Interviewer: The target is antibiotic biosynthesis monooxygenase from Mycobacterium.

Target sequence: MPVTVLLELKFKPDEVSAARELMGRTLEVTRAFEGNLQTDVLVDEDDEAHWIIYEVWDSVEHDEAYRAFRAGEGKVTQLPPLLAAPPVKTRYVTSDI

Starting minibinder: GINPEKLYLNDLDEEEEEEVKKLVKEYIKKGYYFALVYDNDDGTYYLVKYEEKDREEVEKYLKSENPNATIFFLSPDEILRVLNNLDFFDI

Computed backbone of the complex, before any changes:
């Protein structure tokens, strides 16, 4: 059963260009990862440094396998220095309402 | 005085996560603050407890101890959000 992940990122204002370059490369891997059904970058229209990464994964297991990859071999050590705040990640199931 | 005890957040199991959440919430109630430190060399991350009066001294200590770290000085609400999603850097 597919799950949706929202990842909120707040970048330092003077690091937005670096963030776009880094995240462009990072999300190429995300989109190619087994079970990724969709990955979109949503940019706050009032704050170019404030993003939501909208992800859909084919299952909880696929999401968790991707996170394990990023905890190990796929770790993005260049990301934390660009952030003004820690990322916030939340997983959702789709409601039938 | 500074107490540099580190509360590591990497690779916690469910029981360890609950223990950390309980401990941090208790310290917040007692008026303590936390800094979140990400070590850019090895990817570990941890919380450091401090009292409001020691804020500048803790900042200087953390920057000198690990010059290649990313440090966030967090409000109580920000700490609680971090605790609800401990794999937040696994992007």
């Amino acid at each position: 059963m597919p799950v949706t992940v929202l990842l909120e990122l707040k970048f330092k204002p003077d690091e937005v260009s670096a963030a776009r370059e880094l995240m462009g490369r990072t999300l190429e891997v995300t989109r190619a990862f087994e079970g990724n059904l969709q990955t979109d970058v949503l940019v706050d229209e009032d704050d170019e440094a404030h993003w939501i990464i909208y992800e859909v994964w084919d299952s909880v297991e696929h999401d968790e396998a991707y996170r394990a990859f990023r905890a190990g071999e796929g770790k993005v050590t260049q990301l934390p220095p660009l952030l003004a705040a820690p990322p916030v990640k939340t997983r959702y199931v789709t409601s039938d309402i | 005085g500074i107490n540099p005890e580190k509360l590591y957040l990497n690779d916690l199991d469910e029981e360890e996560e609950e223990e950390v959440k309980k401990l941090v919430k208790e310290y917040i109630k007692k008026g303590y603050y936390f800094a979140l430190v990400y070590d850019n060399d090895d990817g570990t991350y941890y919380l450091v407890k401090y009292e409001e009066k020691d804020r500048e001294e803790v900042e200087k200590y953390l920057k000198s101890e690990n010059p290649n770290a990313t440090i966030f000085f967090l409000s109580p609400d920000e700490i609680l959000r971090v605790l609800n999603n401990l794999d937040f850097f696994d992007i």

Designer: All structures and outcomes here are computed predictions, not experimental measurements.

Interviewer: What does replacing the binder's Gly43 with Phe and Phe72 with Trp do?

Designer: The variant outperforms the starting design in silico and becomes the parent sequence. On neighboring binder strands, Phe43 packs against target Lys75 and Thr77, while Trp72 keeps the old contacts with target Leu83 through Pro86 and adds Pro80. Trp72 also hydrogen-bonds to Leu83's backbone, which a Phe side chain cannot do. Either replacement could contribute.

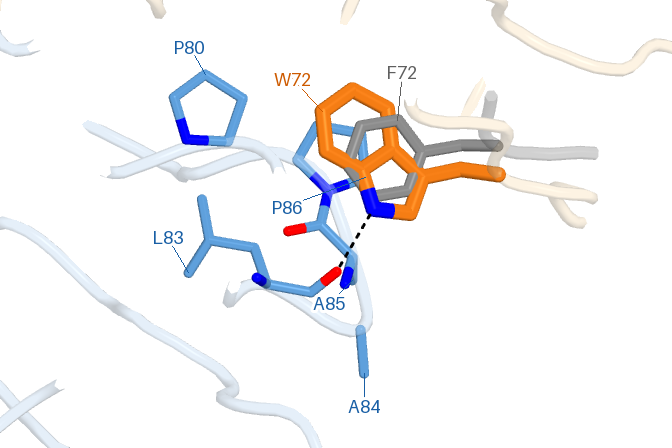
Phe72 to Trp beside target Pro80 and Leu83 through Pro86, with the old side chain gray, the new one orange and target residues blue. In every panel, a dashed line is a polar contact in that particular model; the discussion ignores those that don't recur across predictions.

Interviewer: And Lys63 to Leu with Ile91 to Val?

Designer: Both are predicted to be tolerated, with little change, so the parent sequence stays. Helical position 63 has no stable target contact either way. At the binder's tip, Val91 preserves the hydrophobic contacts with target Leu7 and Leu79 and adds Pro87.

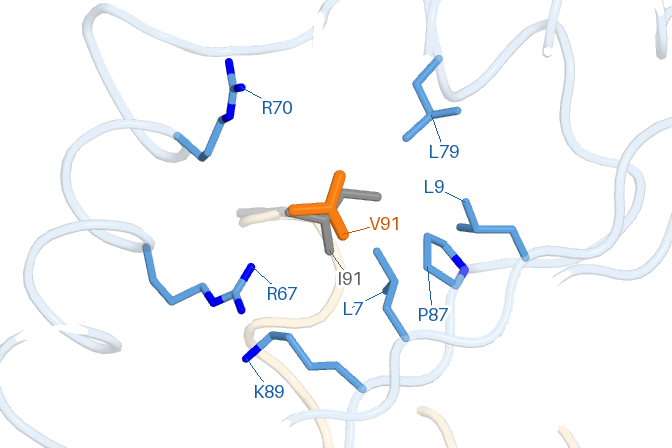
Ile91 to Val near target Leu7, Leu79 and Pro87.

Interviewer: What about Asn40 to Gln, Phe88 to Val and Asp90 to Ala?

Designer: Predicted affinity is higher, and all three carry forward. Gln40 trades packing on target Pro81 for a hydrogen bond to Thr77's backbone, and binder Tyr38 gains one there too. In the binder's tail, Val88 gives up most of its proline contact, while Ala90 loses a salt bridge to target Lys89 but bonds to Arg67's backbone. No single replacement can be credited.

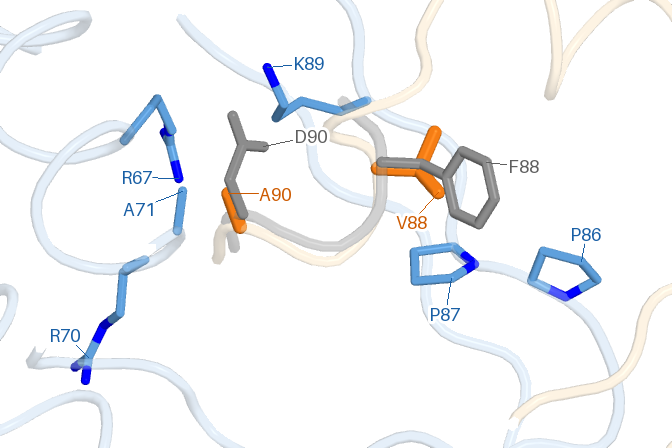
Asp90 to Ala and Phe88 to Val near target Arg67, Pro87 and Lys89.

Interviewer: Leu36 to Tyr and Phe43 to Val?

Designer: This variant underperforms badly in silico. Strand residue Leu36 rests on target Pro86, a contact the bulkier Tyr fails to keep. Val43 touches target Lys75 instead of Thr77, and binder Phe89 leaves Pro86 and Pro87.

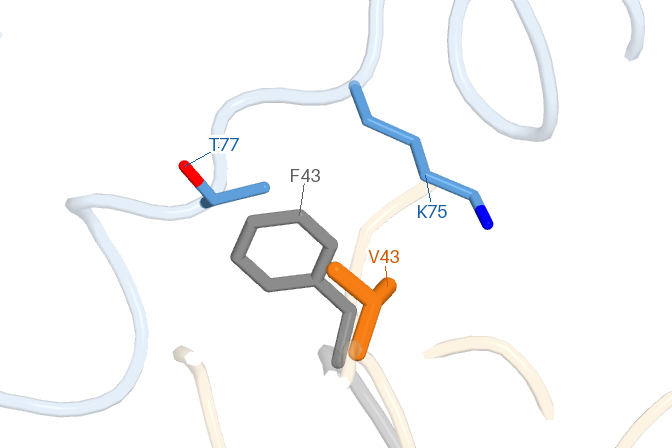
Phe43 to Val beside target Lys75 and Thr77.

Interviewer: How do Arg81 to His and Asp87 to Asn fare?

Designer: Predicted affinity is about the same, and neither is kept. His81, in a binder helix, packs against target Val88 as Arg did. Neutral Asn87 loses the salt bridge to target Lys89, suggesting that this charge pair is dispensable.

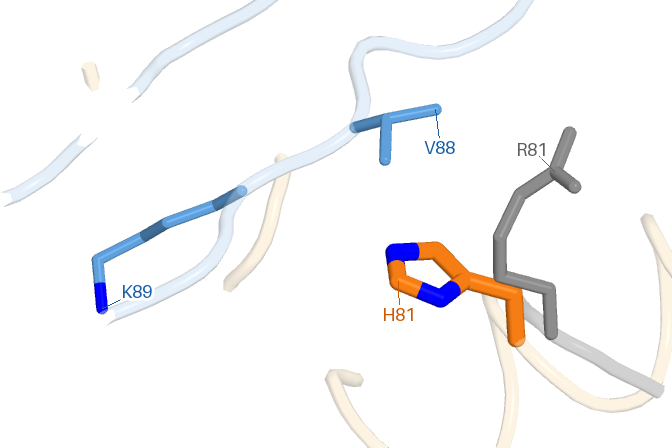
Arg81 to His beside target Val88 and Lys89.

Interviewer: And Gln40 back to Asn, with Val88 to Leu?

Designer: The pair is expected to enhance affinity greatly, and this becomes the parent sequence. Asn40 swaps the Thr77 hydrogen bond for packing on target Pro81. Where Val only grazed target Pro87, Leu88 packs against both it and Pro80, and binder Phe89 moves onto target Lys75, Val76 and Thr77. Leucine's longer reach plausibly helps, though it isn't isolated.

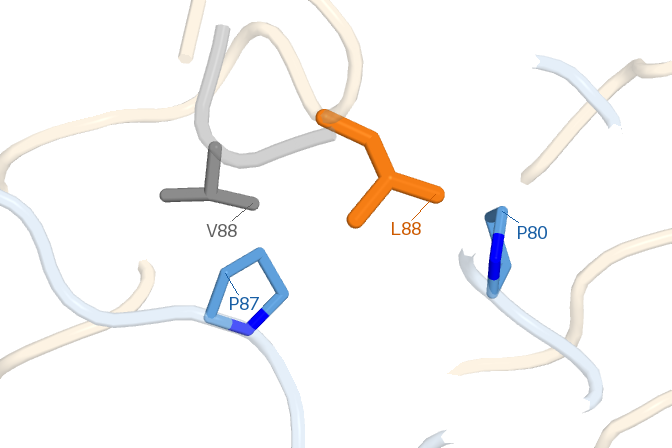
Val88 to Leu near target Pro80 and Pro87, with the old binder overlaid on the new pose.

Interviewer: What happens with Phe43 to Trp and Phe89 to Val?

Designer: Predicted affinity is much lower. Trp43 still meets target Thr77, but the smaller Val89 trades Val76 and Thr77 for Pro80. Binder Tyr38 and Asn40 also lose target Pro81.

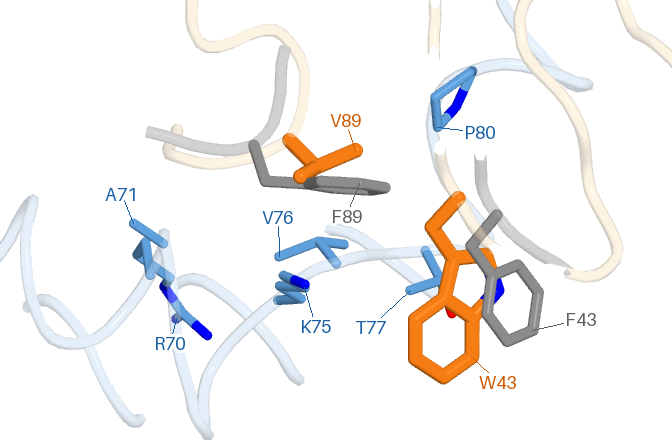
Phe89 to Val and Phe43 to Trp near target Lys75, Val76, Thr77 and Pro80.

Interviewer: Suppose Phe89 to Val comes with Glu78 to Ala?

Designer: That is predicted to be very damaging. Helical Glu78 only brushed target Ala85, whereas Phe89 covered Lys75 through Thr77, and neither new residue holds a contact. With both Val89 variants falling, the missing ring is the likelier cause.

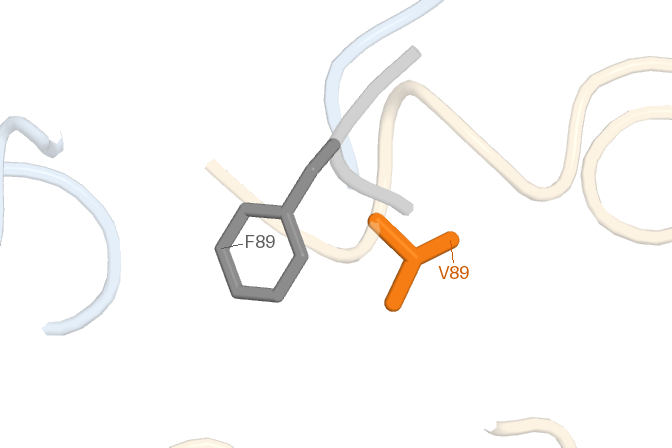
Phe89 to Val, with the old binder overlaid on the new pose and no target residue near enough to draw.

Interviewer: Leu36 to Glu, Phe43 to Gln and Leu88 to Phe?

Designer: The variant falls far below the parent sequence in silico. All three positions keep their partners, and Phe88 adds target Leu83, but Tyr38 loses target Thr77 and Pro81. Placing charged Glu36 against nonpolar target Pro86 may also be costly.

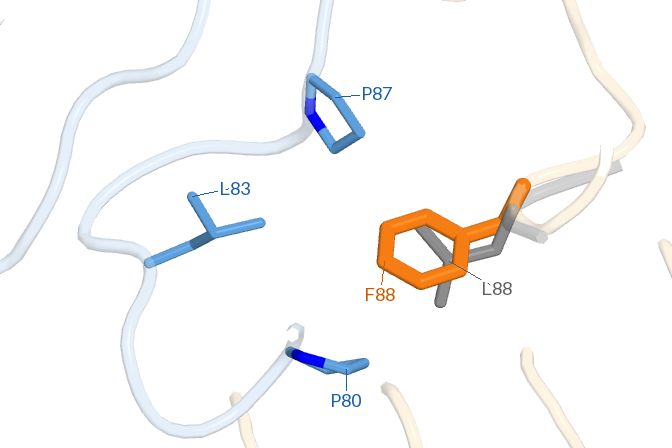
Leu88 to Phe beside target Pro80, Leu83 and Pro87.

Interviewer: What about Phe89 to Leu and Ile91 to Asp?

Designer: They are expected to reduce affinity sharply. The binder shifts, and Leu89 holds no stable contact. Asp91 leaves target Leu7 and Pro87 for a salt bridge with Lys89, apparently a poor exchange for hydrophobic packing.

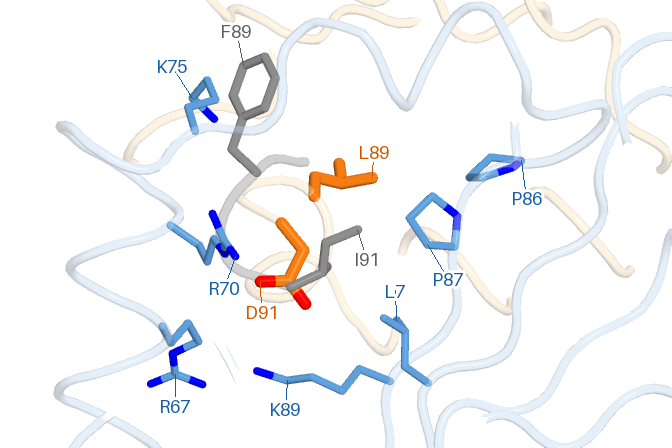
Ile91 to Asp and Phe89 to Leu near target Leu7, Lys75, Pro87 and Lys89.

Interviewer: Tyr38 to Lys, Asn85 to Gln and Leu88 to Phe?

Designer: Predicted affinity drops steeply. Flexible, charged Lys38 keeps neither the tyrosine's packing on target Pro80 and Pro81 nor its Thr77 hydrogen bond. Loop residue Gln85 still bonds to target Lys89's backbone, but the pose moves, with Phe88 leaving Pro80 for Leu7 and Lys89.

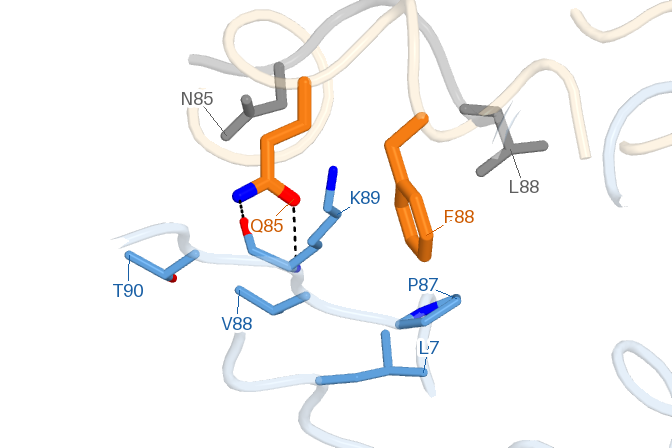
Leu88 to Phe and Asn85 to Gln near target Leu7, Pro87 and Lys89, with the old binder overlaid on the new pose.

Interviewer: How about Thr70 to Glu, Val82 to Met and Ala90 to Phe?

Designer: This variant strongly underperforms in silico. Strand residue Glu70 gains a salt bridge to target Lys12, and Phe90 packs against Arg67, Arg70 and Ala71. However, helical Met82 loosens the contact with target Pro86, and Tyr38 loses Thr77 and Pro81. The new contacts seemingly don't compensate.

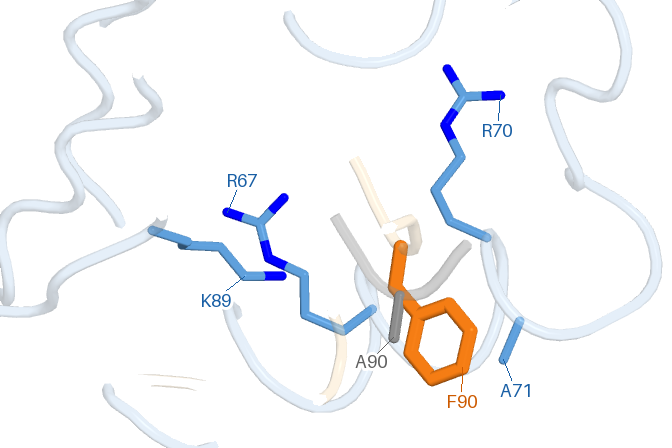
Ala90 to Phe beside target Arg67, Arg70, Ala71 and Lys89.

Interviewer: Asn10 to Asp, with Phe43 back to Gly?

Designer: The combination is predicted to be highly damaging. Loop position 10 has no stable target contact before or after, while Gly43 loses the packing on target Thr77. That points toward the ring mattering, although an indirect effect of Asp10 remains possible.

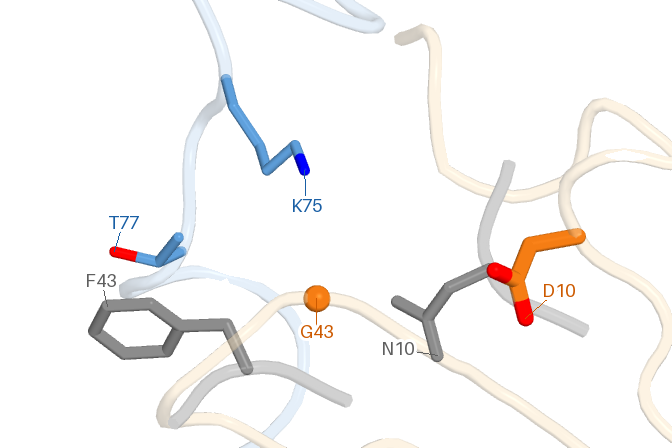
Phe43 to Gly and Asn10 to Asp, with target Lys75 and Thr77.

Interviewer: And Leu88 to Phe with Phe89 to Trp?

Designer: Expected affinity is far lower. Phe88 exchanges target Pro80 for Pro86, and Trp89 leaves Lys75 through Thr77 for Pro80 and Pro87. The larger rings seem to rearrange the tail.

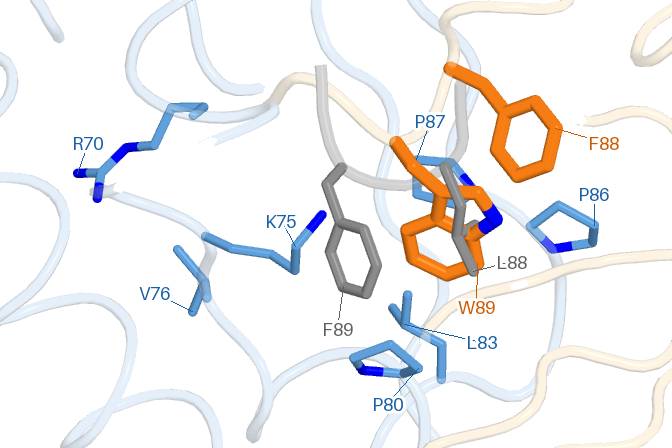
Phe89 to Trp and Leu88 to Phe near target Lys75, Pro80, Pro86 and Pro87.

Interviewer: Trp72 back to Phe, with Leu88 to Tyr?

Designer: In silico, it underperforms by a wide margin. Phe72 gives up the hydrogen bond to target Leu83, and Tyr88 only skims Pro87. Both lose target Pro80, so either could be responsible.

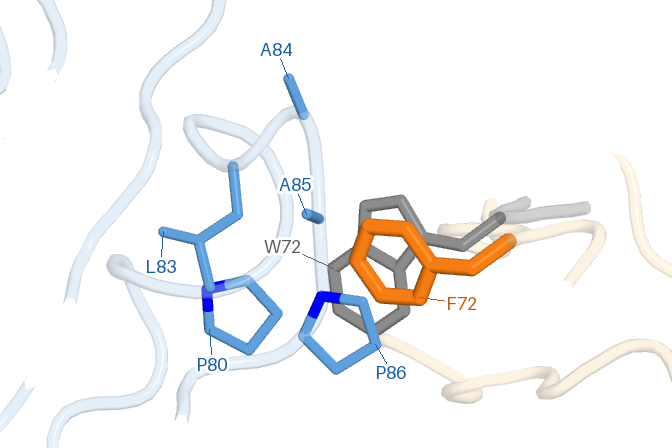
Trp72 to Phe beside target Pro80 and Leu83 through Pro86.

Interviewer: What do Leu36 to Phe and Ile91 to Met do?

Designer: They are expected to reduce affinity substantially. Like Tyr earlier, Phe36 loses target Pro86. The binder shifts, and Met91 lies against target Lys75 instead of Leu7 and Pro87. Hydrophobicity alone appears insufficient without the matching shape.

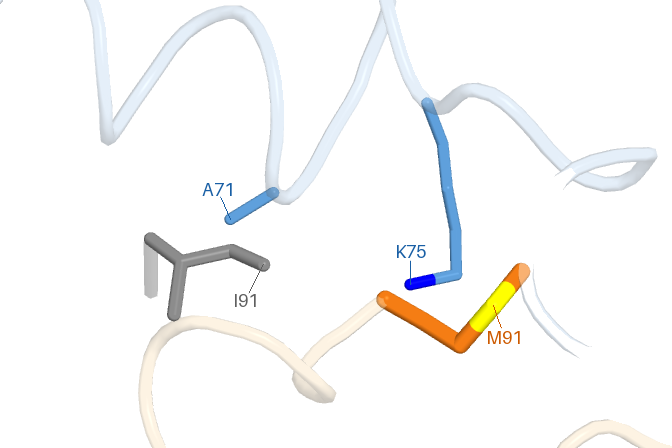
Ile91 to Met near target Ala71 and Lys75, with the old binder overlaid on the new pose.

Interviewer: Phe43 to Trp, Leu74 to Ile and Ala90 to Gly?

Designer: Predicted affinity falls a long way. Trp43 keeps target Thr77 and adds Lys75, loop residue Ile74 keeps Pro86, and Gly90 makes only glancing contacts, as Ala did. The contacts don't explain this drop.

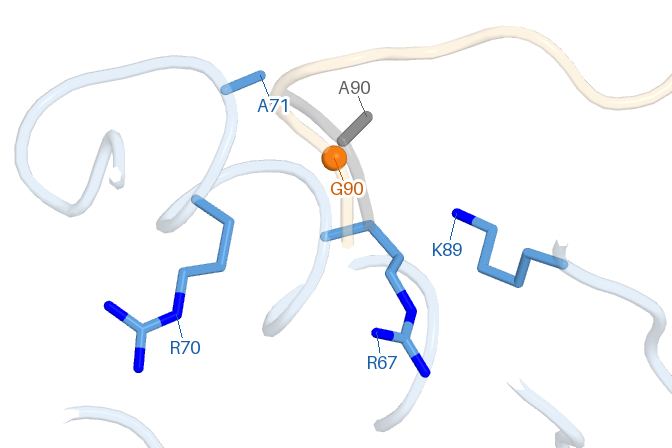
Ala90 to Gly near target Arg67, Arg70, Ala71 and Lys89.

Interviewer: Phe43 to Tyr and Asp87 to Tyr?

Designer: These are predicted to be severely damaging. Tyr43 reaches target Lys75 as well as Thr77, while Tyr87 loses a faint contact with Ala71. The clearer losses are indirect: Tyr38 leaves target Thr77 and Pro81, and Leu88 leaves Pro80.

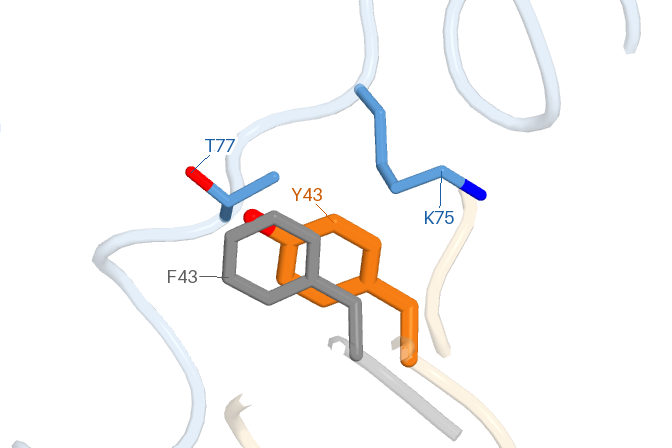
Phe43 to Tyr beside target Lys75 and Thr77.

Interviewer: And Leu36 to Pro with Tyr38 to Ile?

Designer: Predicted affinity is far below that of the parent sequence. Pro36 hardly reaches target Pro86 and may distort its own strand. Ile38 keeps target Pro80 but loses Pro81, and has no hydroxyl to offer Thr77.

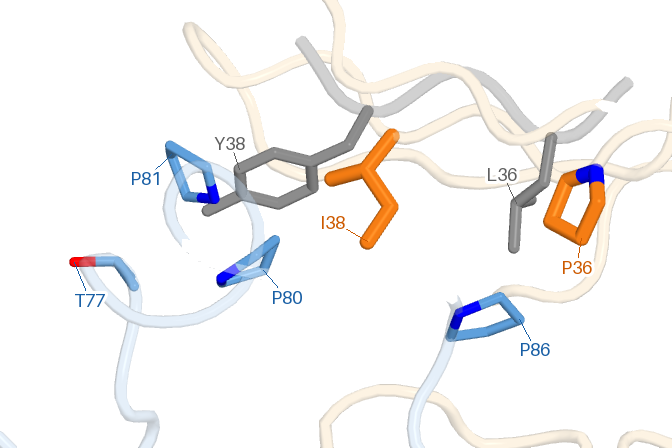
Tyr38 to Ile and Leu36 to Pro near target Thr77, Pro80, Pro81 and Pro86.

Interviewer: Which design comes out best overall?

Designer: The parent sequence carrying Gly43 to Phe, Phe72 to Trp, Phe88 to Leu and Asp90 to Ala. It far outperforms the start in silico, with a confidently predicted interface.

Its sequence is: GINPEKLYLNDLDEEEEEEVKKLVKEYIKKGYYFALVYDNDDFTYYLVKYEEKDREEVEKYLKSENPNATIWFLSPDEILRVLNNLDLFAI

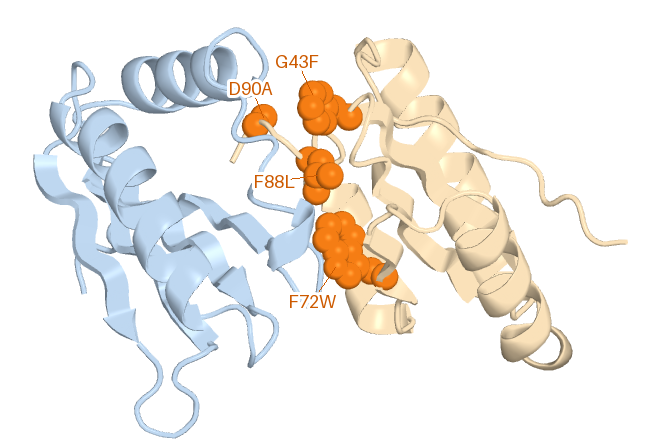
The whole final complex, with the target pale blue, the binder pale orange and side chains differing from the start as orange spheres.

Interviewer: So what does this target want from a binder?

Designer: The predictions favor close packing along its proline-rich stretch from Lys75 to Pro87, supported by hydrogen bonds to its backbone. On the binder, that means Trp72 and Tyr38 for packing and hydrogen bonding, Phe43 and Phe89 around target Thr77, and aliphatic Leu36, Leu74 and Val82 against Pro86. Leu88 spans target Pro80 and Pro87, a branched hydrophobic residue at 91 meets Leu7, and Asn40 and Asn85 contact Pro81 and Lys89.

They disfavor aromatics at 36 and 88, a different size at 43 or 89, and charges at 36, 38 or 91, and new salt bridges don't make up for lost packing. Because replacements always come in combination, these preferences for individual positions remain inferences.